The binder, an antibody Fv, covers a patch of short strands and loops on a RING-type E3 ubiquitin transferase from Ecdysozoa. Nonpolar side chains and exposed backbone lie at the middle of this surface, with charged and polar groups around them.

Target sequence: MLPCTSHLSPLSHATDPLMQTLMEDPVELPSGVVMDRPTIVRHLLNDPTDPFTRQPLSEEQLLPAETLKKEIRDWIAAKNNSRSSS

Starting design: VH: QVQLQESGAELVRPGASVKLSCKASGYTSTYRYMNWVKQRPGQGLEWIGNIYPEDGDTNYNQKFKDKATLTVDKSSNTAYIQLSSPTSEDSAVYYCTRIHEHVTYWGQGTTLTVSA VL: DIQLTQSPALMSASPGEKVTMTCSASSSVSSVYWYQQKPRSSPKPWIYLTSNLASGVPARFSGSGSGTSYSLTISSMEAEDAATYYCQQWYNNVATFGGGTKLELK

The two are predicted to dock like this:
Amino acid sequence: MLPCTSHLSPLSHATDPLMQTLMEDPVELPSGVVMDRPTIVRHLLNDPTDPFTRQPLSEEQLLPAETLKKEIRDWIAAKNNSRSSS
Amino acid sequence: QVQLQESGAELVRPGASVKLSCKASGYTSTYRYMNWVKQRPGQGLEWIGNIYPEDGDTNYNQKFKDKATLTVDKSSNTAYIQLSSPTSEDSAVYYCTRIHEHVTYWGQGTTLTVSA
Amino acid sequence: DIQLTQSPALMSASPGEKVTMTCSASSSVSSVYWYQQKPRSSPKPWIYLTSNLASGVPARFSGSGSGTSYSLTISSMEAEDAATYYCQQWYNNVATFGGGTKLELK
Repeated sequence: MLPCTSHLSPLSHATDPLMQTLMEDPVELPSGVVMDRPTIVRHLLNDPTDPFTRQPLSEEQLLPAETLKKEIRDWIAAKNNSRSSS
Repeated sequence: QVQLQESGAELVRPGASVKLSCKASGYTSTYRYMNWVKQRPGQGLEWIGNIYPEDGDTNYNQKFKDKATLTVDKSSNTAYIQLSSPTSEDSAVYYCTRIHEHVTYWGQGTTLTVSA
Repeated sequence: DIQLTQSPALMSASPGEKVTMTCSASSSVSSVYWYQQKPRSSPKPWIYLTSNLASGVPARFSGSGSGTSYSLTISSMEAEDAATYYCQQWYNNVATFGGGTKLELK
């Protein structure tokens, strides 16, 4: 059970560690790092390694972070509802 | 909730091989490394190595490559560390760790004592 | 291959003091993790990827750095912050820990 996030700034774990933007399609690397899928896929085109551990990494090893994705979407929806009072 | 449950304390004689275990629950993906860390009494942390459960690939700290053997049983979500020819220098707490969504989870540690 | 040197090895601070400890790498690394450990307890995640606080870590903590030089700062020391702090890095799928900084309450 998480605290309601509708009244808080985006959580730090909800932002991509390289782009510093709210993630739309979070994926988890074998290292346990979470990144937005477009960010890591673009990195792998140029360098087929984990950006933080440098271990060989391929796109098939990325796992969707579905719980985090839902949390981000719920936060956005709650923020929009709290602003619709006129 | 991610939990790492380590095997109980061990007391062994020098030279007797020993195998410690770490069972993951709450998050059991084979697509995450399991790490092992050693801490002698009153000393700092030393990374021993890790294993990728999906294919059994291992990486070792060079200091431990002739001492430790890491294995995993995917079906039971259990990782193992086997220590060969233990000496008193191997007496320590051994932790397993796993990073999930940036959080490093630590087992409670297994105390190994190698008696004289 | 990469060595992490933590400085100082031992330090004291009074309540309210600003505390800064350092973690220096023998060559450039991408990021560091920090852990807090109290006696007879396993280490706790404290800071991940250089500057991100782990869940439950008080806002008085911060992390910074890049390349070979990293630091952990406590803006205002509290008694509960007395502990040993370790940094850790990853390079080429090998991890190393620093030797630790023991922080005591003065």

Numbering runs sequentially along each chain, not by an antibody scheme. Every structure here, and every gain, loss or lack of change, is a computational estimate rather than a measurement. Each trial is compared with the working design, the best so far.

Q: In CDR-H3, heavy-chain Ile99 rests against target Ser31 and Gly32. What does Ile99→Arg do?

A: Predicted affinity falls sharply, and no reliable binding arrangement emerges. A long, charged side chain probably fits poorly so close to the target's backbone.

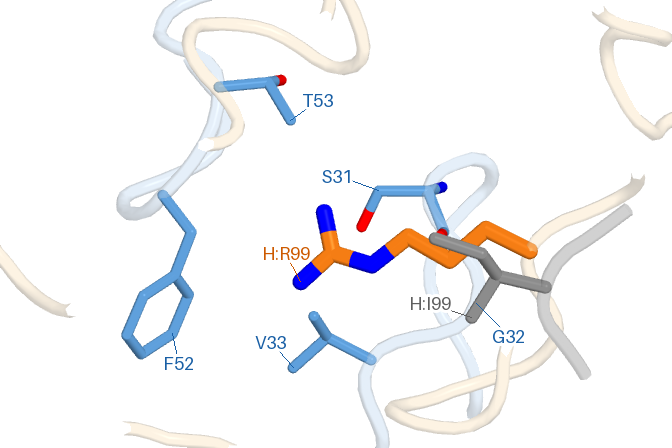
Heavy-chain Ile99→Arg overlaid near target Ser31 and Gly32, with the old side chain gray, the new one orange and target residues blue. Throughout, dashed lines are the polar contacts of just the one model drawn; a bond that most other predictions lack is treated as absent in the text.

Q: What about heavy-chain Tyr31→Ser + Glu101→Thr with light-chain Tyr33→Arg + Tyr48→Lys? Heavy-chain Tyr31 contacts target Leu63, while Glu101 meets Val34 and hydrogen-bonds through its backbone to Glu28 and Gly32. The light-chain tyrosines graze target Val33 and Ser12/His13, respectively.

A: The set is predicted to be strongly deleterious. The complex cannot be modelled with confidence, and no single substitution can be blamed.

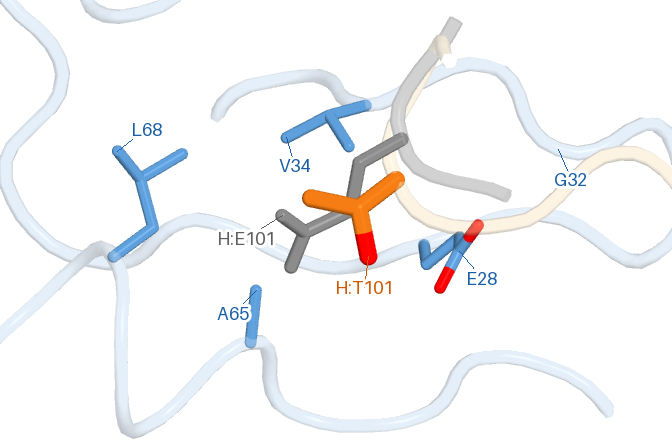
Heavy-chain Glu101→Thr overlaid near target Glu28, Gly32 and Val34.

Q: How does heavy-chain Tyr27→Pro + Tyr31→Phe + Arg32→Asp + Tyr52→Met fare? Tyr27 skims target Glu28 and Leu63, Tyr31 meets Leu63, Arg32 forms a salt bridge with Glu28, and both Arg32 and Tyr52 contact Pro30.

A: The predicted effect is neutral, but the binder sits differently. Heavy-chain Phe31 now meets target Leu11, Leu22 and Ile76, Met52 meets Leu11, and Pro27 and Asp32 find no steady partner. New hydrophobic contacts may offset the lost salt bridge. The starting design stays.

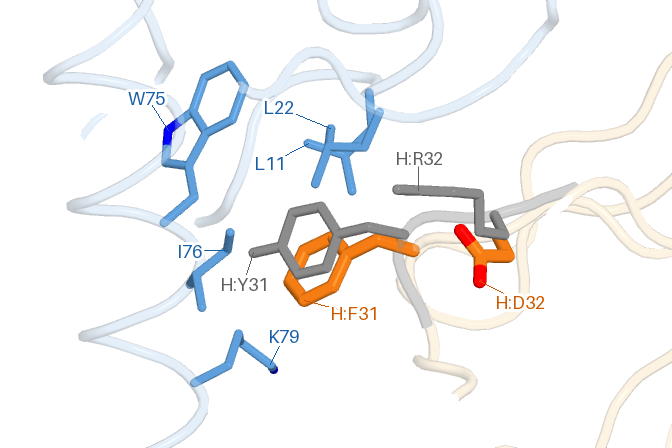
Heavy-chain Tyr31→Phe + Arg32→Asp overlaid near target Leu11, Leu22 and Ile76.

Q: What follows from heavy-chain Tyr33→Arg with light-chain Tyr48→Glu + Leu49→Phe + Tyr91→Lys? Heavy-chain Tyr33 lies against target Pro30 and Gln55, with a backbone bond to Pro30. Light-chain Tyr48 brushes target Ser12 and His13, Leu49 contacts Pro17 and Phe52, and Tyr91 meets Arg54.

A: Predicted affinity falls steeply, with no trustworthy pose. Swapping aromatic rings for charges may spoil the packing, and lysine could repel target Arg54.

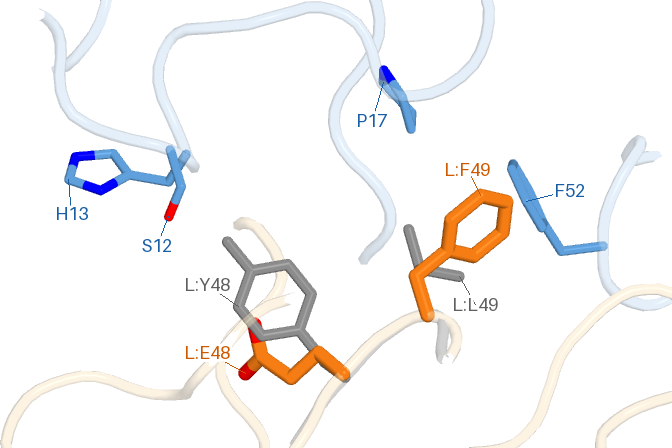
Light-chain Leu49→Phe + Tyr48→Glu overlaid near target Ser12, His13, Pro17 and Phe52.

Q: Heavy-chain Tyr31 leans on target Leu63, and light-chain Tyr91 on target Arg54. What happens with heavy-chain Tyr31→Lys + light-chain Tyr91→Phe?

A: Predicted affinity rises, and both substitutions enter the working design. The lysine keeps the Leu63 contact and adds a hydrogen bond to the backbone of target Glu60, while the phenylalanine still meets Arg54. Lysine's hydrocarbon stem and polar tip seem to suit this mixed site, though neither change is tested alone.

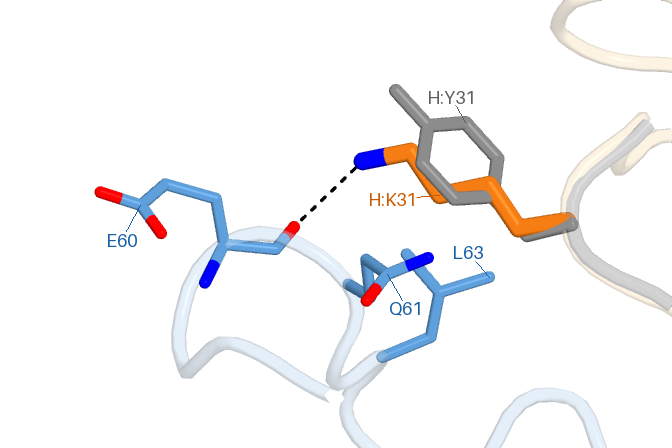
Heavy-chain Tyr31→Lys beside target Glu60, Gln61 and Leu63.

Q: In CDR-L2, light-chain Leu49 sits against target Pro17 and Phe52. What is the effect of Leu49→Phe alone?

A: It is predicted to be deleterious. The ring keeps those contacts and reaches target Val33, but light-chain Ser30 loses its bond to the target's Pro51 backbone and Phe91 leaves Arg54. The added bulk probably nudges the light chain out of place.

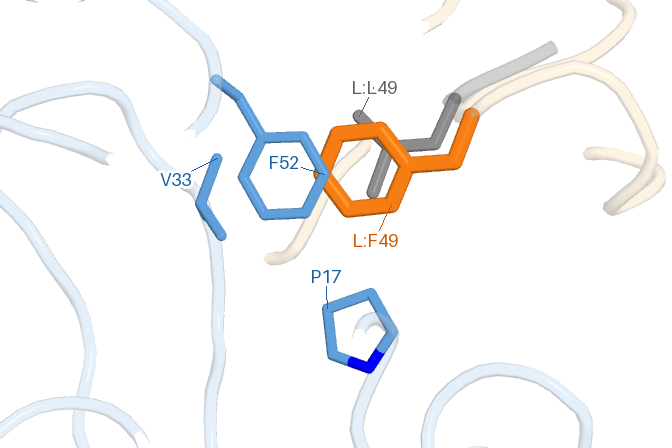
Light-chain Leu49→Phe among target Pro17, Val33 and Phe52.

Q: Heavy-chain Glu101 contacts target Val34 and bonds through its backbone to Gly32 and the like-charged Glu28. What does Glu101→Gln change?

A: Predicted affinity holds level, so it is not kept. Glutamine retains the Gly32 and Val34 contacts and removes the like-charge pairing, but the bond to Glu28 disappears. These effects may cancel.

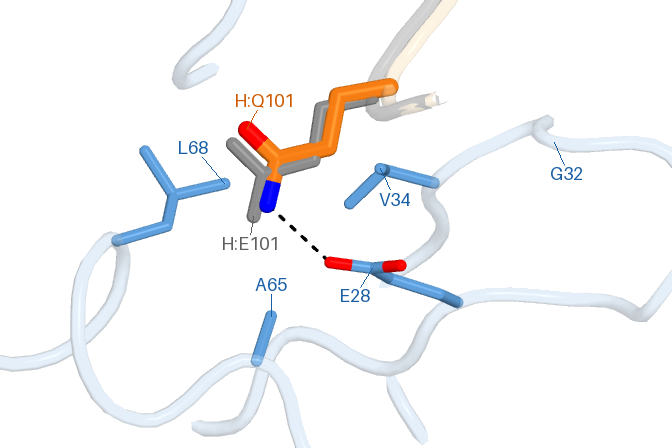
Heavy-chain Glu101→Gln beside target Glu28, Gly32 and Val34.

Q: And heavy-chain Glu101→Gln + Val103→Gln, where Glu101 has those same partners and Val103 has no steady one?

A: This pair is predicted to be neutral and is set aside. Heavy-chain Gln101 now keeps the Glu28 bond, Gln103 stays clear of the target, and light-chain Ser30 slips off target Phe52. Removing the charge appears insufficient by itself.

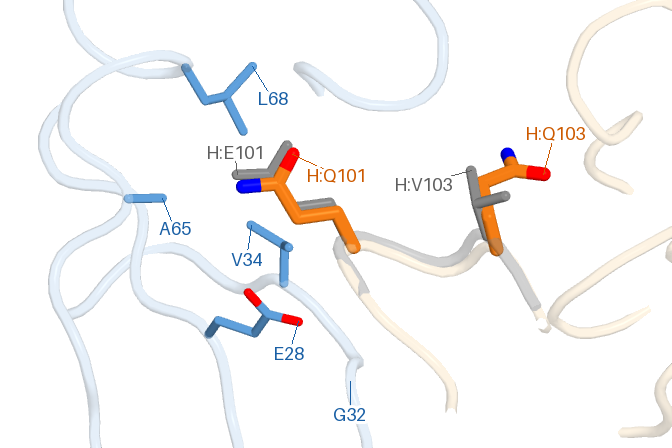
Heavy-chain Glu101→Gln + Val103→Gln with target Glu28, Gly32 and Val34.

Q: Heavy-chain Tyr33 engages target Pro30 and Gln55, whereas Asn50 in CDR-H2 has no lasting contact. How does Tyr33→Leu + Asn50→Asp turn out?

A: A large drop in affinity is predicted, and the binder's placement becomes uncertain. Leucine may not replace a flat ring against proline, or the new charge may disturb the loops.

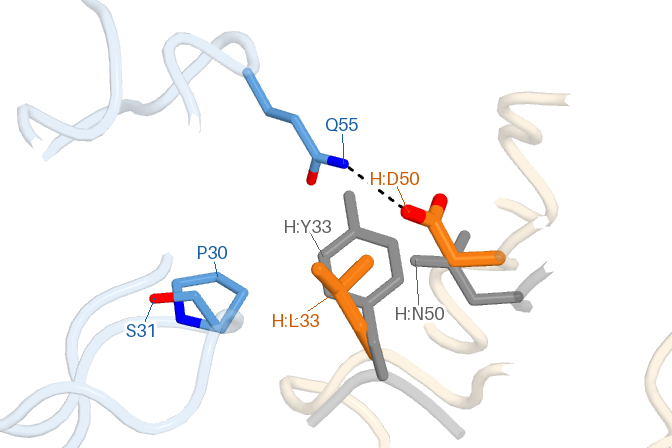
Heavy-chain Tyr33→Leu + Asn50→Asp near target Pro30, Ser31 and Gln55.

Q: Heavy-chain His100 lies against target Glu28 and hydrogen-bonds to it. What comes of His100→Gln?

A: The predicted outcome is neutral, leaving the working design unchanged. Glutamine only grazes target Glu28 and Gly32, and heavy-chain Arg32 leaves Pro30. Meanwhile heavy-chain Ser29 gains target Leu63, and Lys31 and Tyr52 gain Gln61, which may compensate.

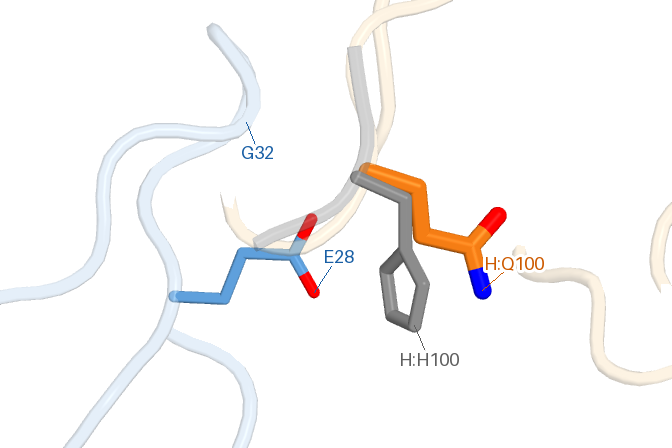
Heavy-chain His100→Gln beside target Glu28 and Gly32.

Q: What about heavy-chain Lys31→Arg + Asn59→Leu with light-chain Tyr48→His + Phe91→Leu? In that order, the old residues meet target Glu60 and Leu63, skim Gln55, brush Ser12 and His13, and contact Arg54.

A: Predicted affinity falls. Heavy-chain Arg31 and light-chain Leu91 preserve their predecessors' contacts, but the other two lose touch with the target, and light-chain Ser30 drops its bond to target Pro51. Small peripheral losses may add up.

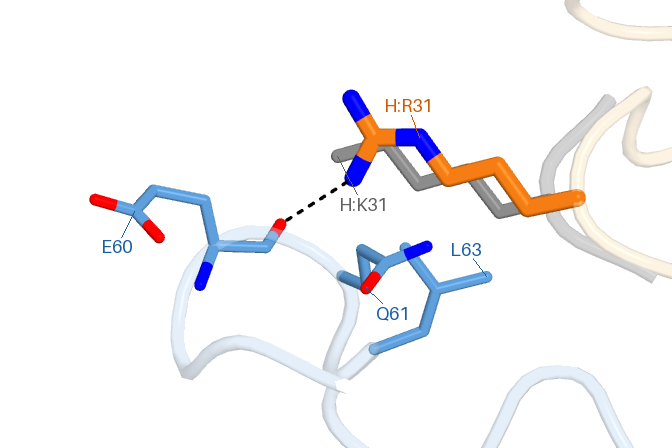
Heavy-chain Lys31→Arg beside target Glu60, Gln61 and Leu63.

Q: Heavy-chain Tyr33 contacts target Pro30 and Gln55, and light-chain framework Tyr48 just reaches Ser12 and His13. What does heavy-chain Tyr33→Phe + light-chain Tyr48→Ser do?

A: The pair is predicted to be highly deleterious. Phenylalanine keeps the tyrosine's contacts and serine loses only a glancing one, so the contacts do not explain so large a fall.

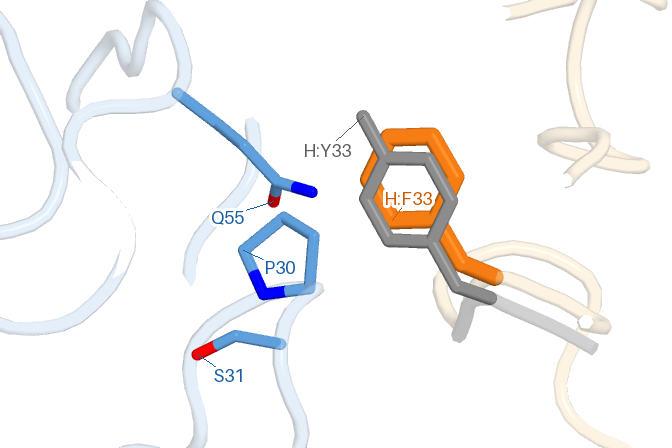
Heavy-chain Tyr33→Phe beside target Pro30, Ser31 and Gln55.

Q: How does His100→Tyr affect the heavy chain, where the histidine bonds to target Glu28?

A: Predicted affinity falls. Tyrosine touches Glu28 without the hydrogen bond. Heavy-chain Tyr52 gains target Gln61, but Arg32 leaves Pro30, and light-chain Phe91 and Asn92 lose Arg54 and Thr53. Since glutamine also gives up that bond without a predicted cost, bulk is the likelier problem.

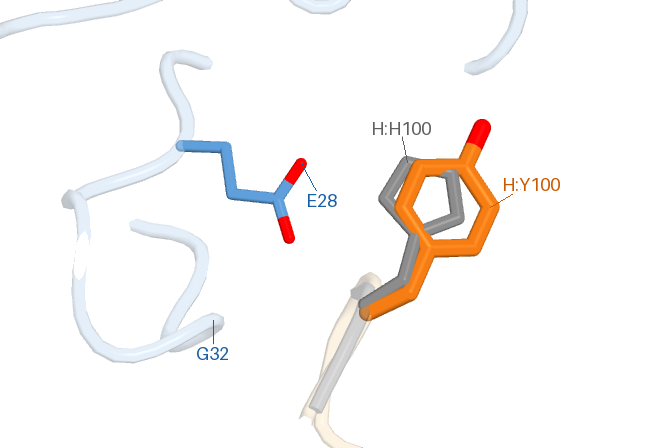
Heavy-chain His100→Tyr beside target Glu28 and Gly32.

Q: Heavy-chain Tyr52 rests on target Pro30, while light-chain Ser30 meets Phe52 and bonds to the Pro51 backbone. What results from heavy-chain Tyr52→Ile + light-chain Ser30→Arg?

A: Predicted affinity barely moves, and neither is kept. Both new residues retain the old contacts, suggesting tolerant positions. Heavy-chain Lys31 and Asn59 engage target Gln61 and Gln55, and light-chain Trp90 reaches target Ser31, without evident benefit.

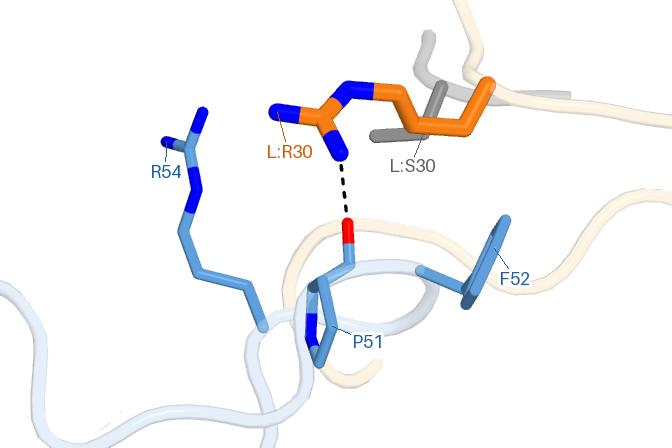
Light-chain Ser30→Arg beside target Pro51, Phe52 and Arg54.

Q: What happens with heavy-chain Arg32→Val + Ile99→Pro and light-chain Tyr48→His + Phe91→Leu? Heavy-chain Arg32 pairs with target Glu28 and touches Pro30, and Ile99 covers Ser31 and Gly32. Light-chain Tyr48 grazes target Ser12 and His13, and Phe91 meets Arg54.

A: Predicted affinity falls drastically, leaving no dependable model of the complex. Valine cannot form the salt bridge and proline may distort CDR-H3, but their effects cannot be separated.

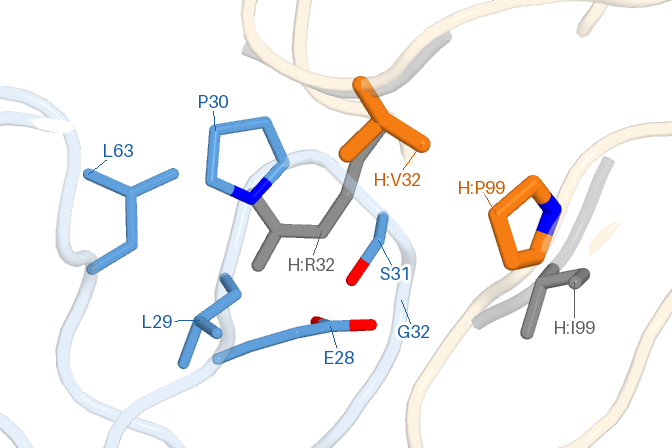
Heavy-chain Arg32→Val + Ile99→Pro overlaid near target Glu28, Pro30 and Gly32.

Q: How does heavy-chain His100→Gln + Glu101→Gln fare with light-chain Ser30→Met + Asn93→Pro? The heavy-chain pair engages target Glu28, with Glu101 also on Gly32 and Val34. Light-chain Ser30 meets target Pro51 and Phe52, while Asn93 touches Gln55 and shares a backbone bond with Thr53.

A: The combination is predicted to be beneficial and becomes the working design. Heavy-chain Gln101 keeps its backbone bonds and now nestles against target Glu28, while Gln100 makes only light contact. The CDR-H1 and CDR-H2 shifts seen with His100→Gln alone recur. Light-chain Met30 and Pro93 give up hydrogen bonds but stay against target Phe52 and Gln55. Each glutamine alone is predicted to be neutral, so the gain may come from their pairing, from methionine's nonpolar surface or from proline stiffening CDR-L3.

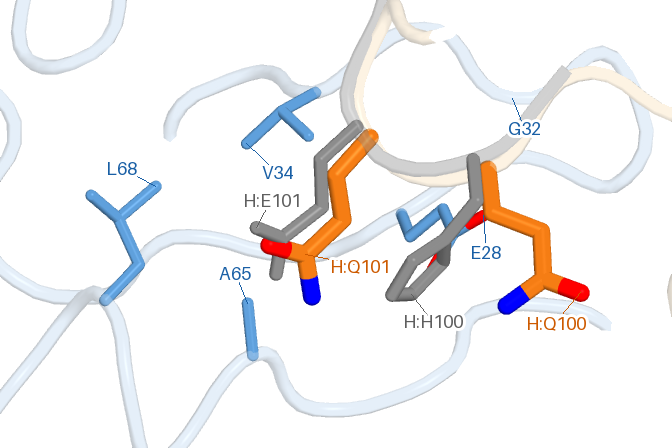
Heavy-chain Glu101→Gln + His100→Gln beside target Glu28, Gly32 and Val34.

Q: In CDR-L3, light-chain Trp90 presses on target Ser31 and Thr53. What is the effect of Trp90→Asn?

A: Predicted affinity rises, and the substitution is carried forward. Asparagine only brushes target Phe52 and Thr53, so added contact does not explain the gain. The large indole may have crowded this polar spot.

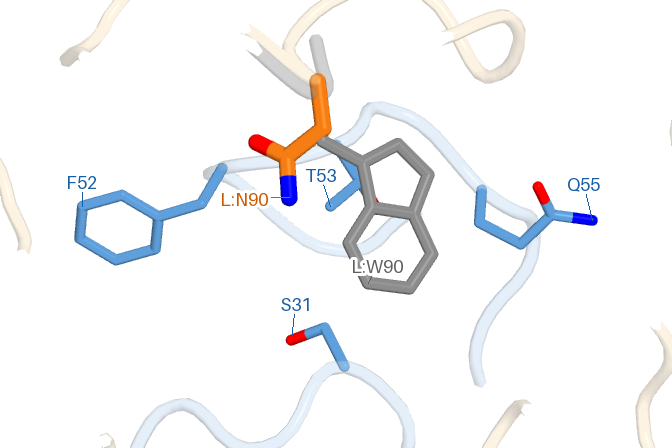
Light-chain Trp90→Asn near target Ser31, Phe52 and Thr53.

Q: Light-chain Ser31 skims target Phe52, and Asn90 skims Phe52 and Thr53. What does Ser31→Glu + Asn90→Val do?

A: The pair is predicted to be deleterious. Glutamate lies more firmly against Phe52, and valine against Thr53. A charge beside a nonpolar ring, or the loss of a polar group near threonine, may be responsible.

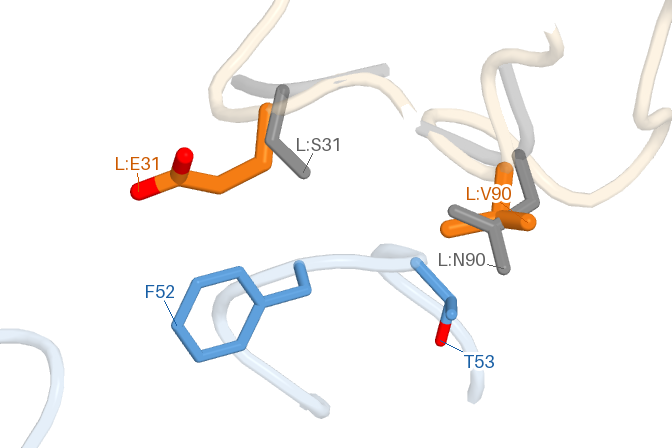
Light-chain Asn90→Val + Ser31→Glu beside target Phe52 and Thr53.

The best design overall carries heavy-chain Tyr31→Lys + His100→Gln + Glu101→Gln and light-chain Ser30→Met + Trp90→Asn + Tyr91→Phe + Asn93→Pro. Its predicted affinity is far above that of the start, and its interface is modelled with confidence.

Final design: VH: QVQLQESGAELVRPGASVKLSCKASGYTSTKRYMNWVKQRPGQGLEWIGNIYPEDGDTNYNQKFKDKATLTVDKSSNTAYIQLSSPTSEDSAVYYCTRIQQHVTYWGQGTTLTVSA VL: DIQLTQSPALMSASPGEKVTMTCSASSSVMSVYWYQQKPRSSPKPWIYLTSNLASGVPARFSGSGSGTSYSLTISSMEAEDAATYYCQQNFNPVATFGGGTKLELK

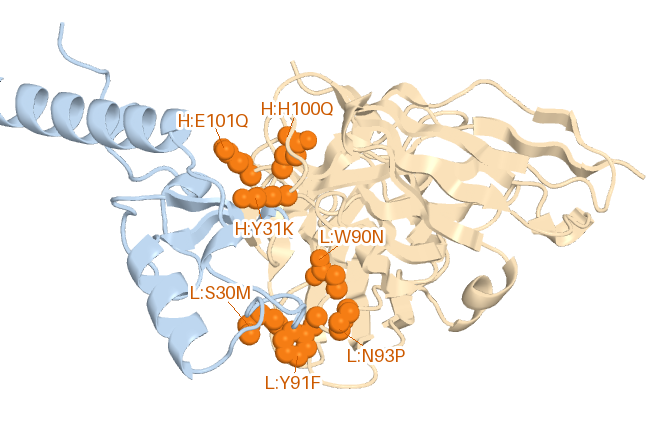
The final complex, with the target pale blue, the binder pale orange and side chains that differ from the start as orange spheres.

The predictions favor a binder that pairs with the target's exposed backbone, through heavy-chain Tyr33 at Pro30 and heavy-chain Gln101 and His102 along Gly32 to Val34. Around this core they favor heavy-chain Arg32 opposite target Glu28, uncharged Ile99 over Gly32, and Lys31 spanning Glu60 to Leu63. On the light chain they favor Leu49 and Met30 at target Phe52, Phe91 at Arg54, Pro93 at Gln55, and a small polar residue at position 90. Of the retained substitutions, only Trp90→Asn shows a predicted benefit on its own.

The predictions disfavor arginine at heavy-chain 99 and larger rings at heavy-chain 100 or light-chain 49. Replacing heavy-chain Tyr33 or light-chain Tyr48 always accompanies a predicted loss, although neither is changed alone. This surface appears to reward side chains sized to leave the backbone pairing and neighboring loops undisturbed, more than it rewards extra contact.